Biochemist: The target is annotated as a cysteine desulfurase, possibly just one domain, and the binder is a nanobody.

Target: MAFITEKHLEGSKYVYQLAPTVKKFTLKDTTFIQTKIGNFEFKRLLEEVPNSNEGFLLKIIVNPYLSGFKLSVTDKSGLRNVDIFKNASEMIQNKFYFQMDALVDRGVFTKSEI

Starting nanobody: QVQLQESGGGSVQAGGSLTLSCAASGYTDSINYMGWFRQAPGKENEGVAAISVSSGSTTYADSVKGRFTISRDNAKDTVYLRMNSLKPEDTAIYYCASTDSLDHSINLYDYWGQGTQVTVSS

Folding the sequences together gives this model.
Amino acid sequence: MAFITEKHLEGSKYVYQLAPTVKKFTLKDTTFIQTKIGNFEFKRLLEEVPNSNEGFLLKIIVNPYLSGFKLSVTDKSGLRNVDIFKNASEMIQNKFYFQMDALVDRGVFTKSEI
Amino acid sequence: QVQLQESGGGSVQAGGSLTLSCAASGYTDSINYMGWFRQAPGKENEGVAAISVSSGSTTYADSVKGRFTISRDNAKDTVYLRMNSLKPEDTAIYYCASTDSLDHSINLYDYWGQGTQVTVSS
């Protein structure tokens, strides 16, 4: 998966872009962790019920130059991509929006309507 | 850069066994996870197994638990996939992959091998 400048999950409400003002400090303050090669990684579990088989992992990676990102959702194992706008409940979709809105509010992303 | 080379694929009857190997070369100090992935005709690529380079922790897809084992030779930057009790639905191209990510999620693998075919006939 290549680094991209904008992401729209098909069936979802928004297109997300890295905020043009994002800084490394912003990423660290919002719980991104820096890898050995300088990427910044963010992980959140999206689940309705703790320890259920229905949980999903939201993963976001920002490159060291803050010029692109990767965004994906998988099952809890991380081994299989999942389309949560086809294959997950509205509650899971709303938890995705909640996580992304928190990042938008903190200056990591901007969002625009489709 | 990291280069990955798979070997050990082939044809086997149902119930049989195969072992795949994957040798990593290049800048291997950056590798945090190595994994095996597969793609059957007309299906999406899916993870089969992953192993942490540092801890040796393993993760398996539910469809292969108890039948497949991922292991790593710490001295050689080589991972193996021992596949027992093979079924026709295990037929796929198997890919080795590596990542410097702190996580083994399928979308975080940046380096991929060429793939090796595994065919399981009834």
């Amino acid at each position: 998966m290549a680094f991209i400048t904008e992401k729209h999950l098909e069936g979802s409400k928004y297109v997300y872009q890295l905020a043009p003002t994002v800084k490394k400090f912003t990423l660290k303050d919002t719980t991104f962790i820096q890898t050995k090669i300088g990427n910044f990684e963010f992980k959140r579990l999206l689940e309705e019920v703790p320890n259920s088989n229905e949980g999903f992992l939201l993963k976001i990676i920002v490159n060291p130059y803050l010029s692109g990102f990767k965004l994906s959702v998988t099952d809890k194992s991380g081994l299989r991509n999942v389309d949560i706008f086809k294959n997950a409940s509205e509650m899971i979709q709303n938890k995705f929006y909640f996580q992304m809105d928190a990042l938008v509010d903190r200056g990591v992303f901007t969002k625009s309507e489709i | 850069q990291v280069q990955l080379q798979e070997s050990g694929g082939g044809s086997v009857q149902a119930g049989g066994s195969l072992t795949l190997s994957c040798a990593a070369s290049g800048y291997t100090d950056s590798i945090n996870y190595m994994g095996w992935f597969r793609q059957a005709p007309g299906k999406e690529n899916e993870g089969v197994a992953a192993i942490s380079v540092s801890s040796g922790s393993t993760t398996y897809a539910d469809s292969v638990k108890g039948r497949f084992t991922i292991s790593r030779d710490n001295a050689k930057d080589t991972v193996y996939l021992r596949m027992n009790s093979l079924k026709p639905e295990d037929t796929a191209i198997y890919y080795c992959a590596s990542t410097d990510s702190l996580d083994h999620s399928i979308n975080l693998y940046d380096y991929w091998g060429q793939g090796t075919q595994v065919t399981v006939s009834s």

Where is the site?

Structural biologist: It spans strand residues, including the target's E41, K43, K59, I61, K70 and S72, and loop residues M1, K36, I37 and S77 to N81. The nanobody, numbered sequentially along its chain, engages mainly through CDR3. Every structure and binding outcome here is a computed prediction, not a measurement.

Biochemist: What happens with A50->L in the binder's CDR2 and D103->G in CDR3?

Structural biologist: This mutant is computed to be strongly unfavorable, with no reliable binding pose. A50 only grazes the target's L79, whereas D103 forms salt bridges with its K43 and K59. Losing that charge is a plausible cause, though the changes are not separated.

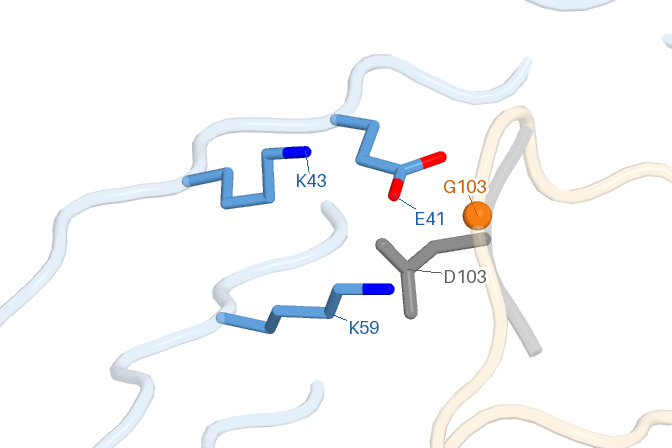
D103->G near the target's E41, K43 and K59, with the old side chain gray, the new one orange and target residues blue. Each close-up shows one of several predicted models, with close polar atoms joined by dashes; the discussion ignores those that don't recur across predictions.

Biochemist: And T28->I in CDR1 with H104->N in CDR3?

Structural biologist: The pair is computed to be favorable and becomes the parent sequence. Position 28 makes no lasting contact, and asparagine keeps histidine's hydrogen bond to the target's S77 backbone. The binder's T59, D103 and L108 gain packing, so the interface may settle more snugly.

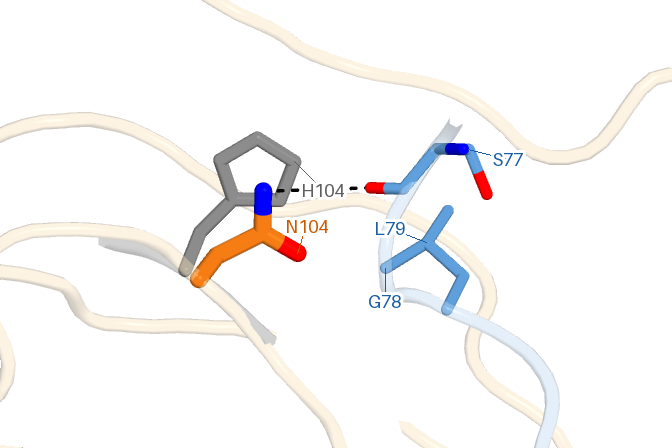
H104->N beside the target's S77, G78 and L79.

Biochemist: How about D103->E with N107->Y, both in CDR3?

Structural biologist: They are computed to be unfavorable. The longer glutamate keeps the salt bridge to the target's K43 but loses the one to K59, suggesting that reach matters as well as charge. Tyrosine retains asparagine's contacts and adds packing on the target's N81.

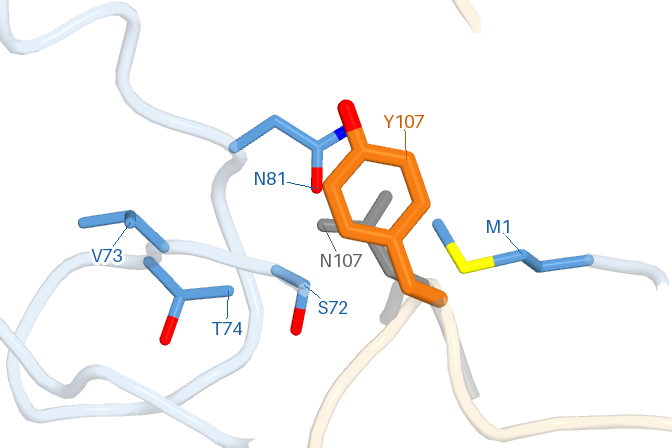
N107->Y among the target's M1, S72, T74 and N81.

Biochemist: What do I106->R and L108->F do in that loop?

Structural biologist: They are computed to be about neutral, so the parent sequence stays. Arginine reproduces isoleucine's contacts with the target's G78 to N81, and phenylalanine extends leucine's packing to S72. The binder's N107 gains a backbone hydrogen bond while its framework G47 loses one.

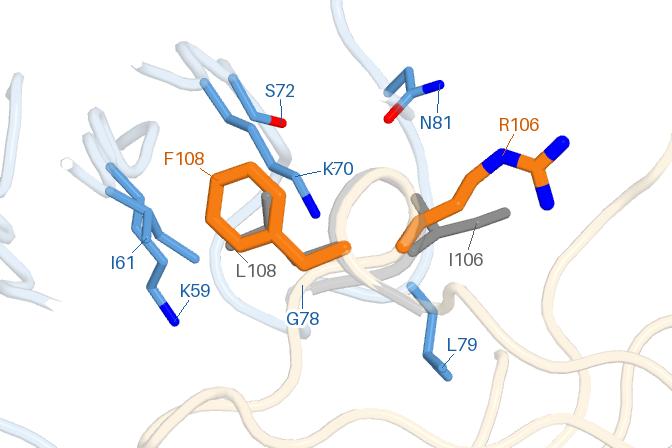
L108->F and I106->R with the target's K59, I61, K70, G78 and L79.

Biochemist: Suppose CDR3 takes D100->M and I106->L.

Structural biologist: That combination is computed to be unfavorable. Methionine rests on the target's I37 as aspartate does. Leucine keeps G78 and L79 but loses R80 and N81, and the binder's L108 packs less widely, which may account for the cost.

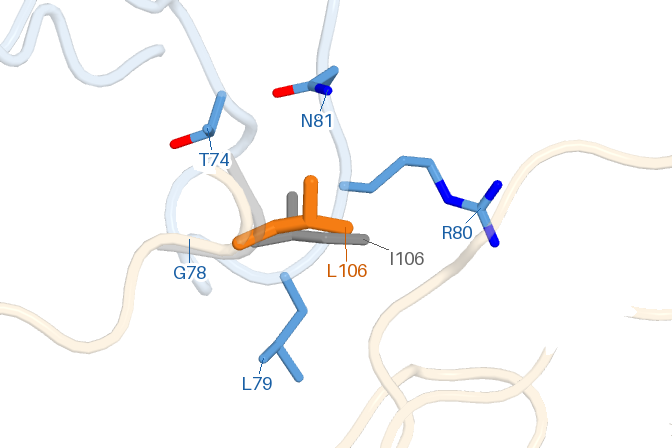
I106->L against the target's G78, L79, R80 and N81.

Biochemist: What about S101->L and S105->L, also in CDR3?

Structural biologist: Together they are computed to be unfavorable. S101 hydrogen-bonds to the target's E41 and K59, while S105 hardly makes contact. Both leucines add packing, but presumably covering charged groups is a poor substitute for bonding to them.

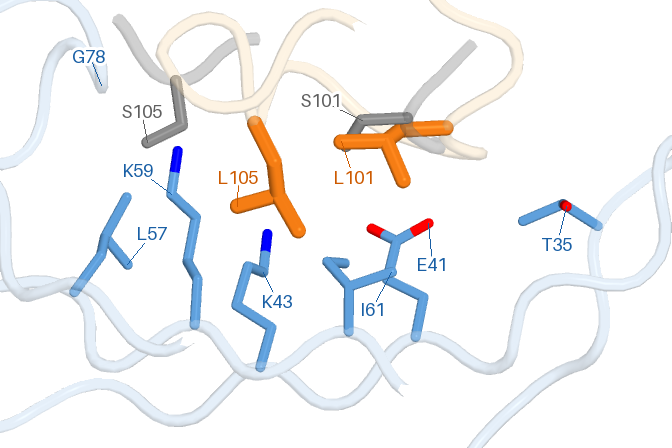
S105->L and S101->L near the target's E41, K59 and I61.

Biochemist: And L108->R alone?

Structural biologist: It is computed to be strongly unfavorable, leaving no dependable pose. Leucine lies against the target's I61, K59 and K70, and a positive charge between those lysines is probably repelled.

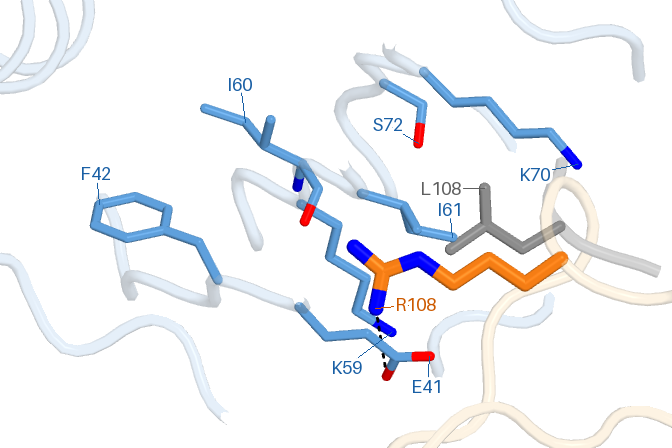
L108->R by the target's K59, I61 and K70.

Biochemist: What does D110->F do, late in CDR3?

Structural biologist: The change is computed to be unfavorable. It trades a salt bridge with the target's K70 for packing on its F3, and the binder's L108 also loses touch with K70. The charge pair appears to be worth more.

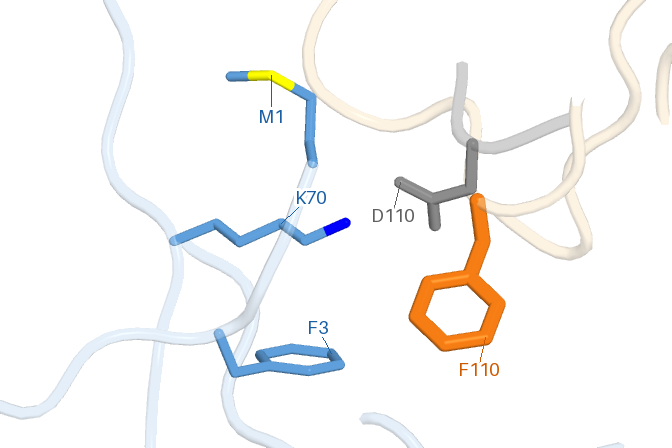
D110->F near the target's M1, F3 and K70.

Biochemist: How do S52->K in CDR2 and L108->T fare?

Structural biologist: This mutant is computed to be favorable and is the new parent sequence. Position 52 has no persistent contact either way. Threonine still packs on the target's K59 and I61, though not K70, and the binder's N107 regains a hydrogen bond to S72. A smaller neighbor may help N107, but either change could be responsible.

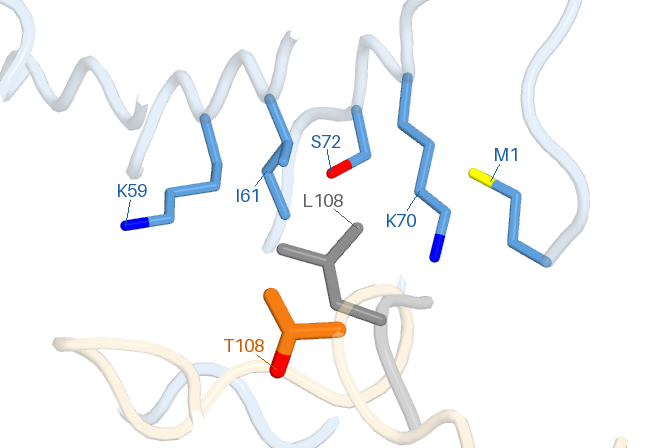
L108->T with the target's K59, I61, K70 and S72.

Biochemist: What of S101->D, I106->L and D110->G together?

Structural biologist: The trio is computed to be strongly unfavorable, and no convincing pose emerges. Aspartate replaces serine's hydrogen bond to the target's E41 with a like charge, and glycine cannot pair with K70. Either could hurt, as could reshaping the side chain against the target's L79.

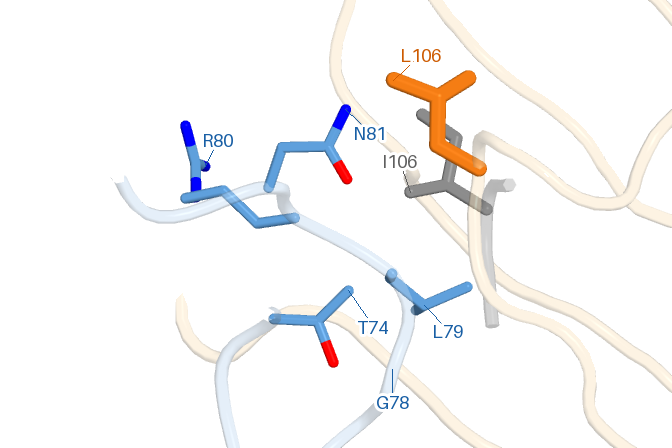
I106->L alongside the target's G78, L79 and R80.

Biochemist: And N107->Y with Y109->F in CDR3?

Structural biologist: They are computed to be unfavorable by a wide margin. Y107 keeps the hydrogen bond to the target's N81 but not that to S72, and F109 loses tyrosine's faint contact with M1. These small shifts hardly explain so large a drop.

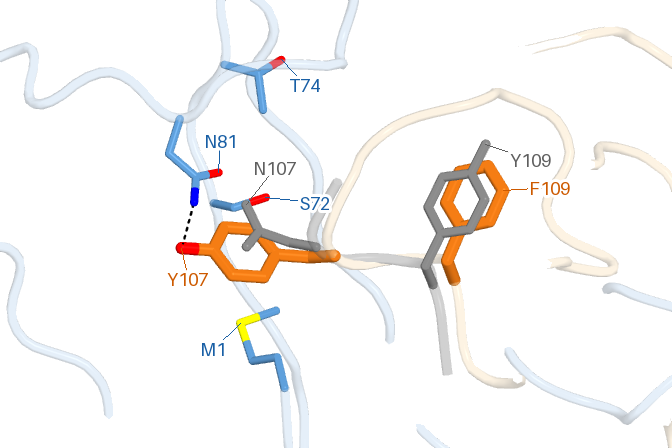
N107->Y and Y109->F near the target's M1, S72 and N81.

Biochemist: What about N107->R by itself?

Structural biologist: It is computed to be strongly unfavorable. Like tyrosine, arginine packs on the target's M1, S72 and N81 without hydrogen-bonding to S72. Every mutant with a bigger residue here falls behind, so I infer that the spot suits a compact polar side chain.

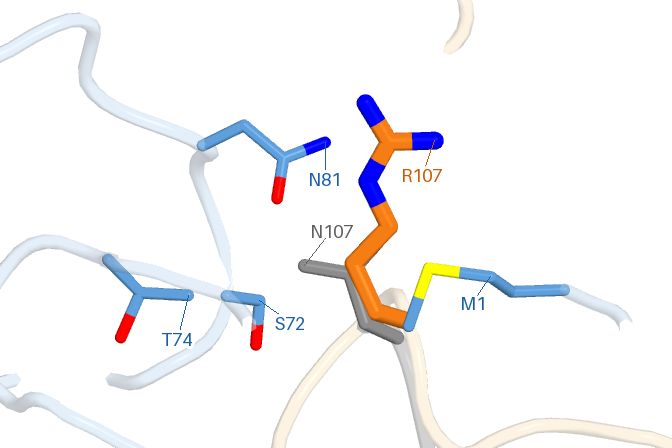
N107->R among the target's M1, S72, T74 and N81.

Biochemist: Take D29->N in CDR1, T59->Y in CDR2 and D100->E.

Structural biologist: The set is computed to be unfavorable. Position 29 still just brushes the target's K36, while tyrosine gives up threonine's packing on S77 and L79. Glutamate gains hydrogen bonds to T35 and N39 but approaches the target's E41, where repulsion may offset them.

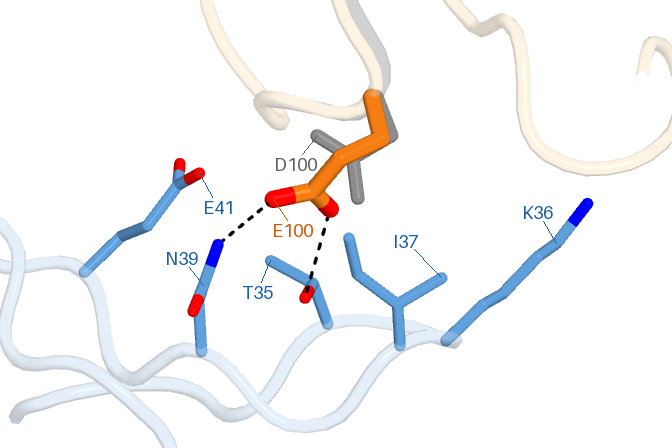
D100->E near the target's T35, I37, N39 and E41.

Biochemist: And S105->V alone?

Structural biologist: Valine is computed to be favorable and joins the parent sequence. Serine only skims the target's S72, T74 and G78, whereas valine packs on K59. Modest extra bulk seems to fill a gap, even though the binder's N104 loses its bond to S77.

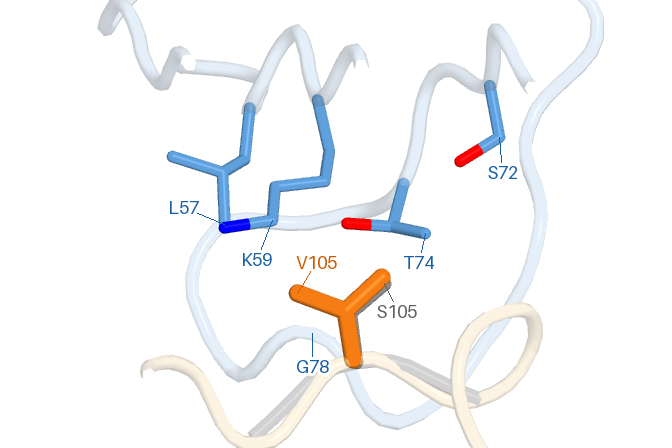
S105->V beside the target's K59, S72, T74 and G78.

Biochemist: What follows from S30->I in CDR1 with V105->D and I106->R?

Structural biologist: The three are computed to be favorable and are carried forward. I30 turns a glancing contact with the target's I37 into packing. D105 stays on K59, whose charge may suit it, and hydrogen-bonds to S72. R106 keeps the G78 backbone bond, adds one to the L79 backbone and packs on R80 and N81. The credit cannot be divided, and R106 also appears in the earlier neutral pair.

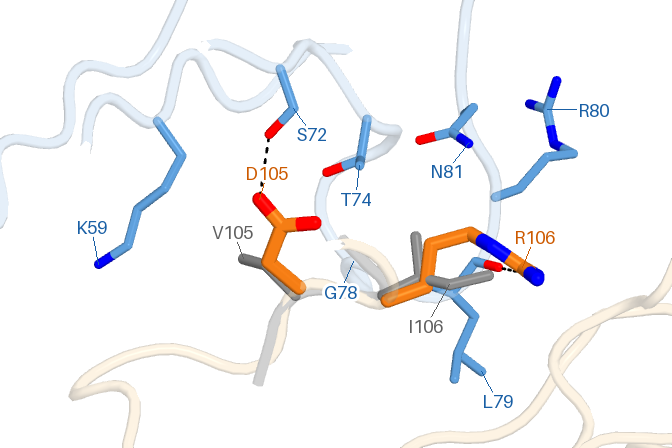
I106->R and V105->D with the target's K59, S72, G78, L79 and R80.

Biochemist: How about D100->V with L102->Y in CDR3?

Structural biologist: That mutant is computed to be unfavorable. Valine keeps the contact with the target's I37. Tyrosine gains a hydrogen bond to the Q34 backbone but loses leucine's packing on E41, so the ring may fit less well.

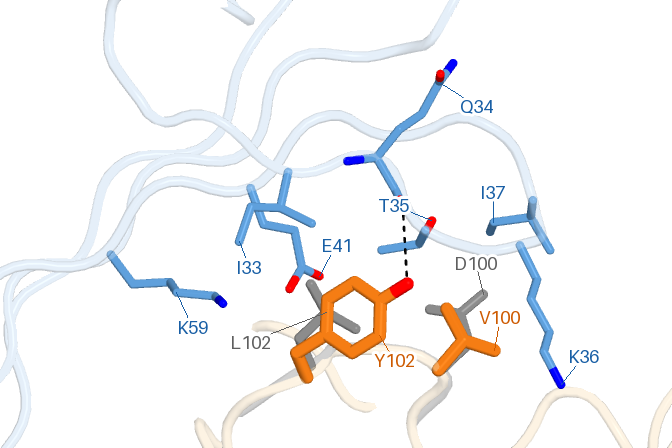
L102->Y and D100->V near the target's I33, Q34, T35, I37 and E41.

Biochemist: Which design comes out best overall?

Structural biologist: The one carrying T28->I, S30->I, S52->K, H104->N, S105->D, I106->R and L108->T. It is computed to be far more favorable than the start, with a confidently modelled interface.

Its sequence: QVQLQESGGGSVQAGGSLTLSCAASGYIDIINYMGWFRQAPGKENEGVAAIKVSSGSTTYADSVKGRFTISRDNAKDTVYLRMNSLKPEDTAIYYCASTDSLDNDRNTYDYWGQGTQVTVSS

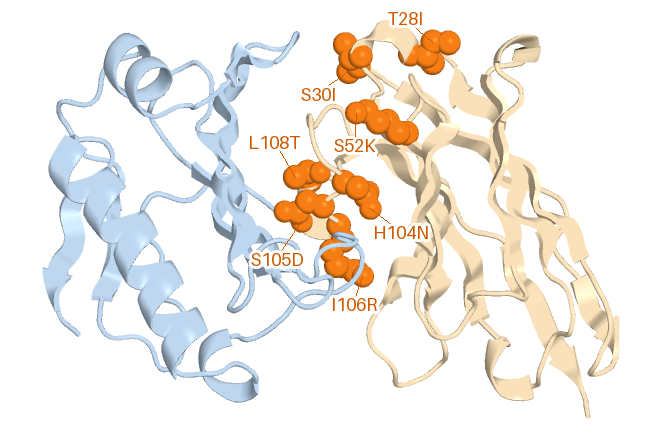
The final complex, with the target pale blue, the binder pale orange and side chains that differ from the start as orange spheres.

Biochemist: So what does this target want from a binder?

Structural biologist: The predictions favor a CDR3 that answers the target's lysines with aspartates, D103 for K43 and K59 and D110 for K70. They favor serine at 101 facing E41, leucine at 102 on I33, and compact asparagine at 107 by S72 and N81. Position 105 takes valine or aspartate against K59, and 108 needs an uncharged residue, such as threonine, on I61. Position 106 bonds through its backbone to G78 and accommodates arginine along that loop.

They argue against positive charge at 108, bulk at 107 and losing the aspartate at 110. With less certainty, since those changes come in combinations, they also disfavor replacing D100, S101, L102 or D103, or putting leucine at 106.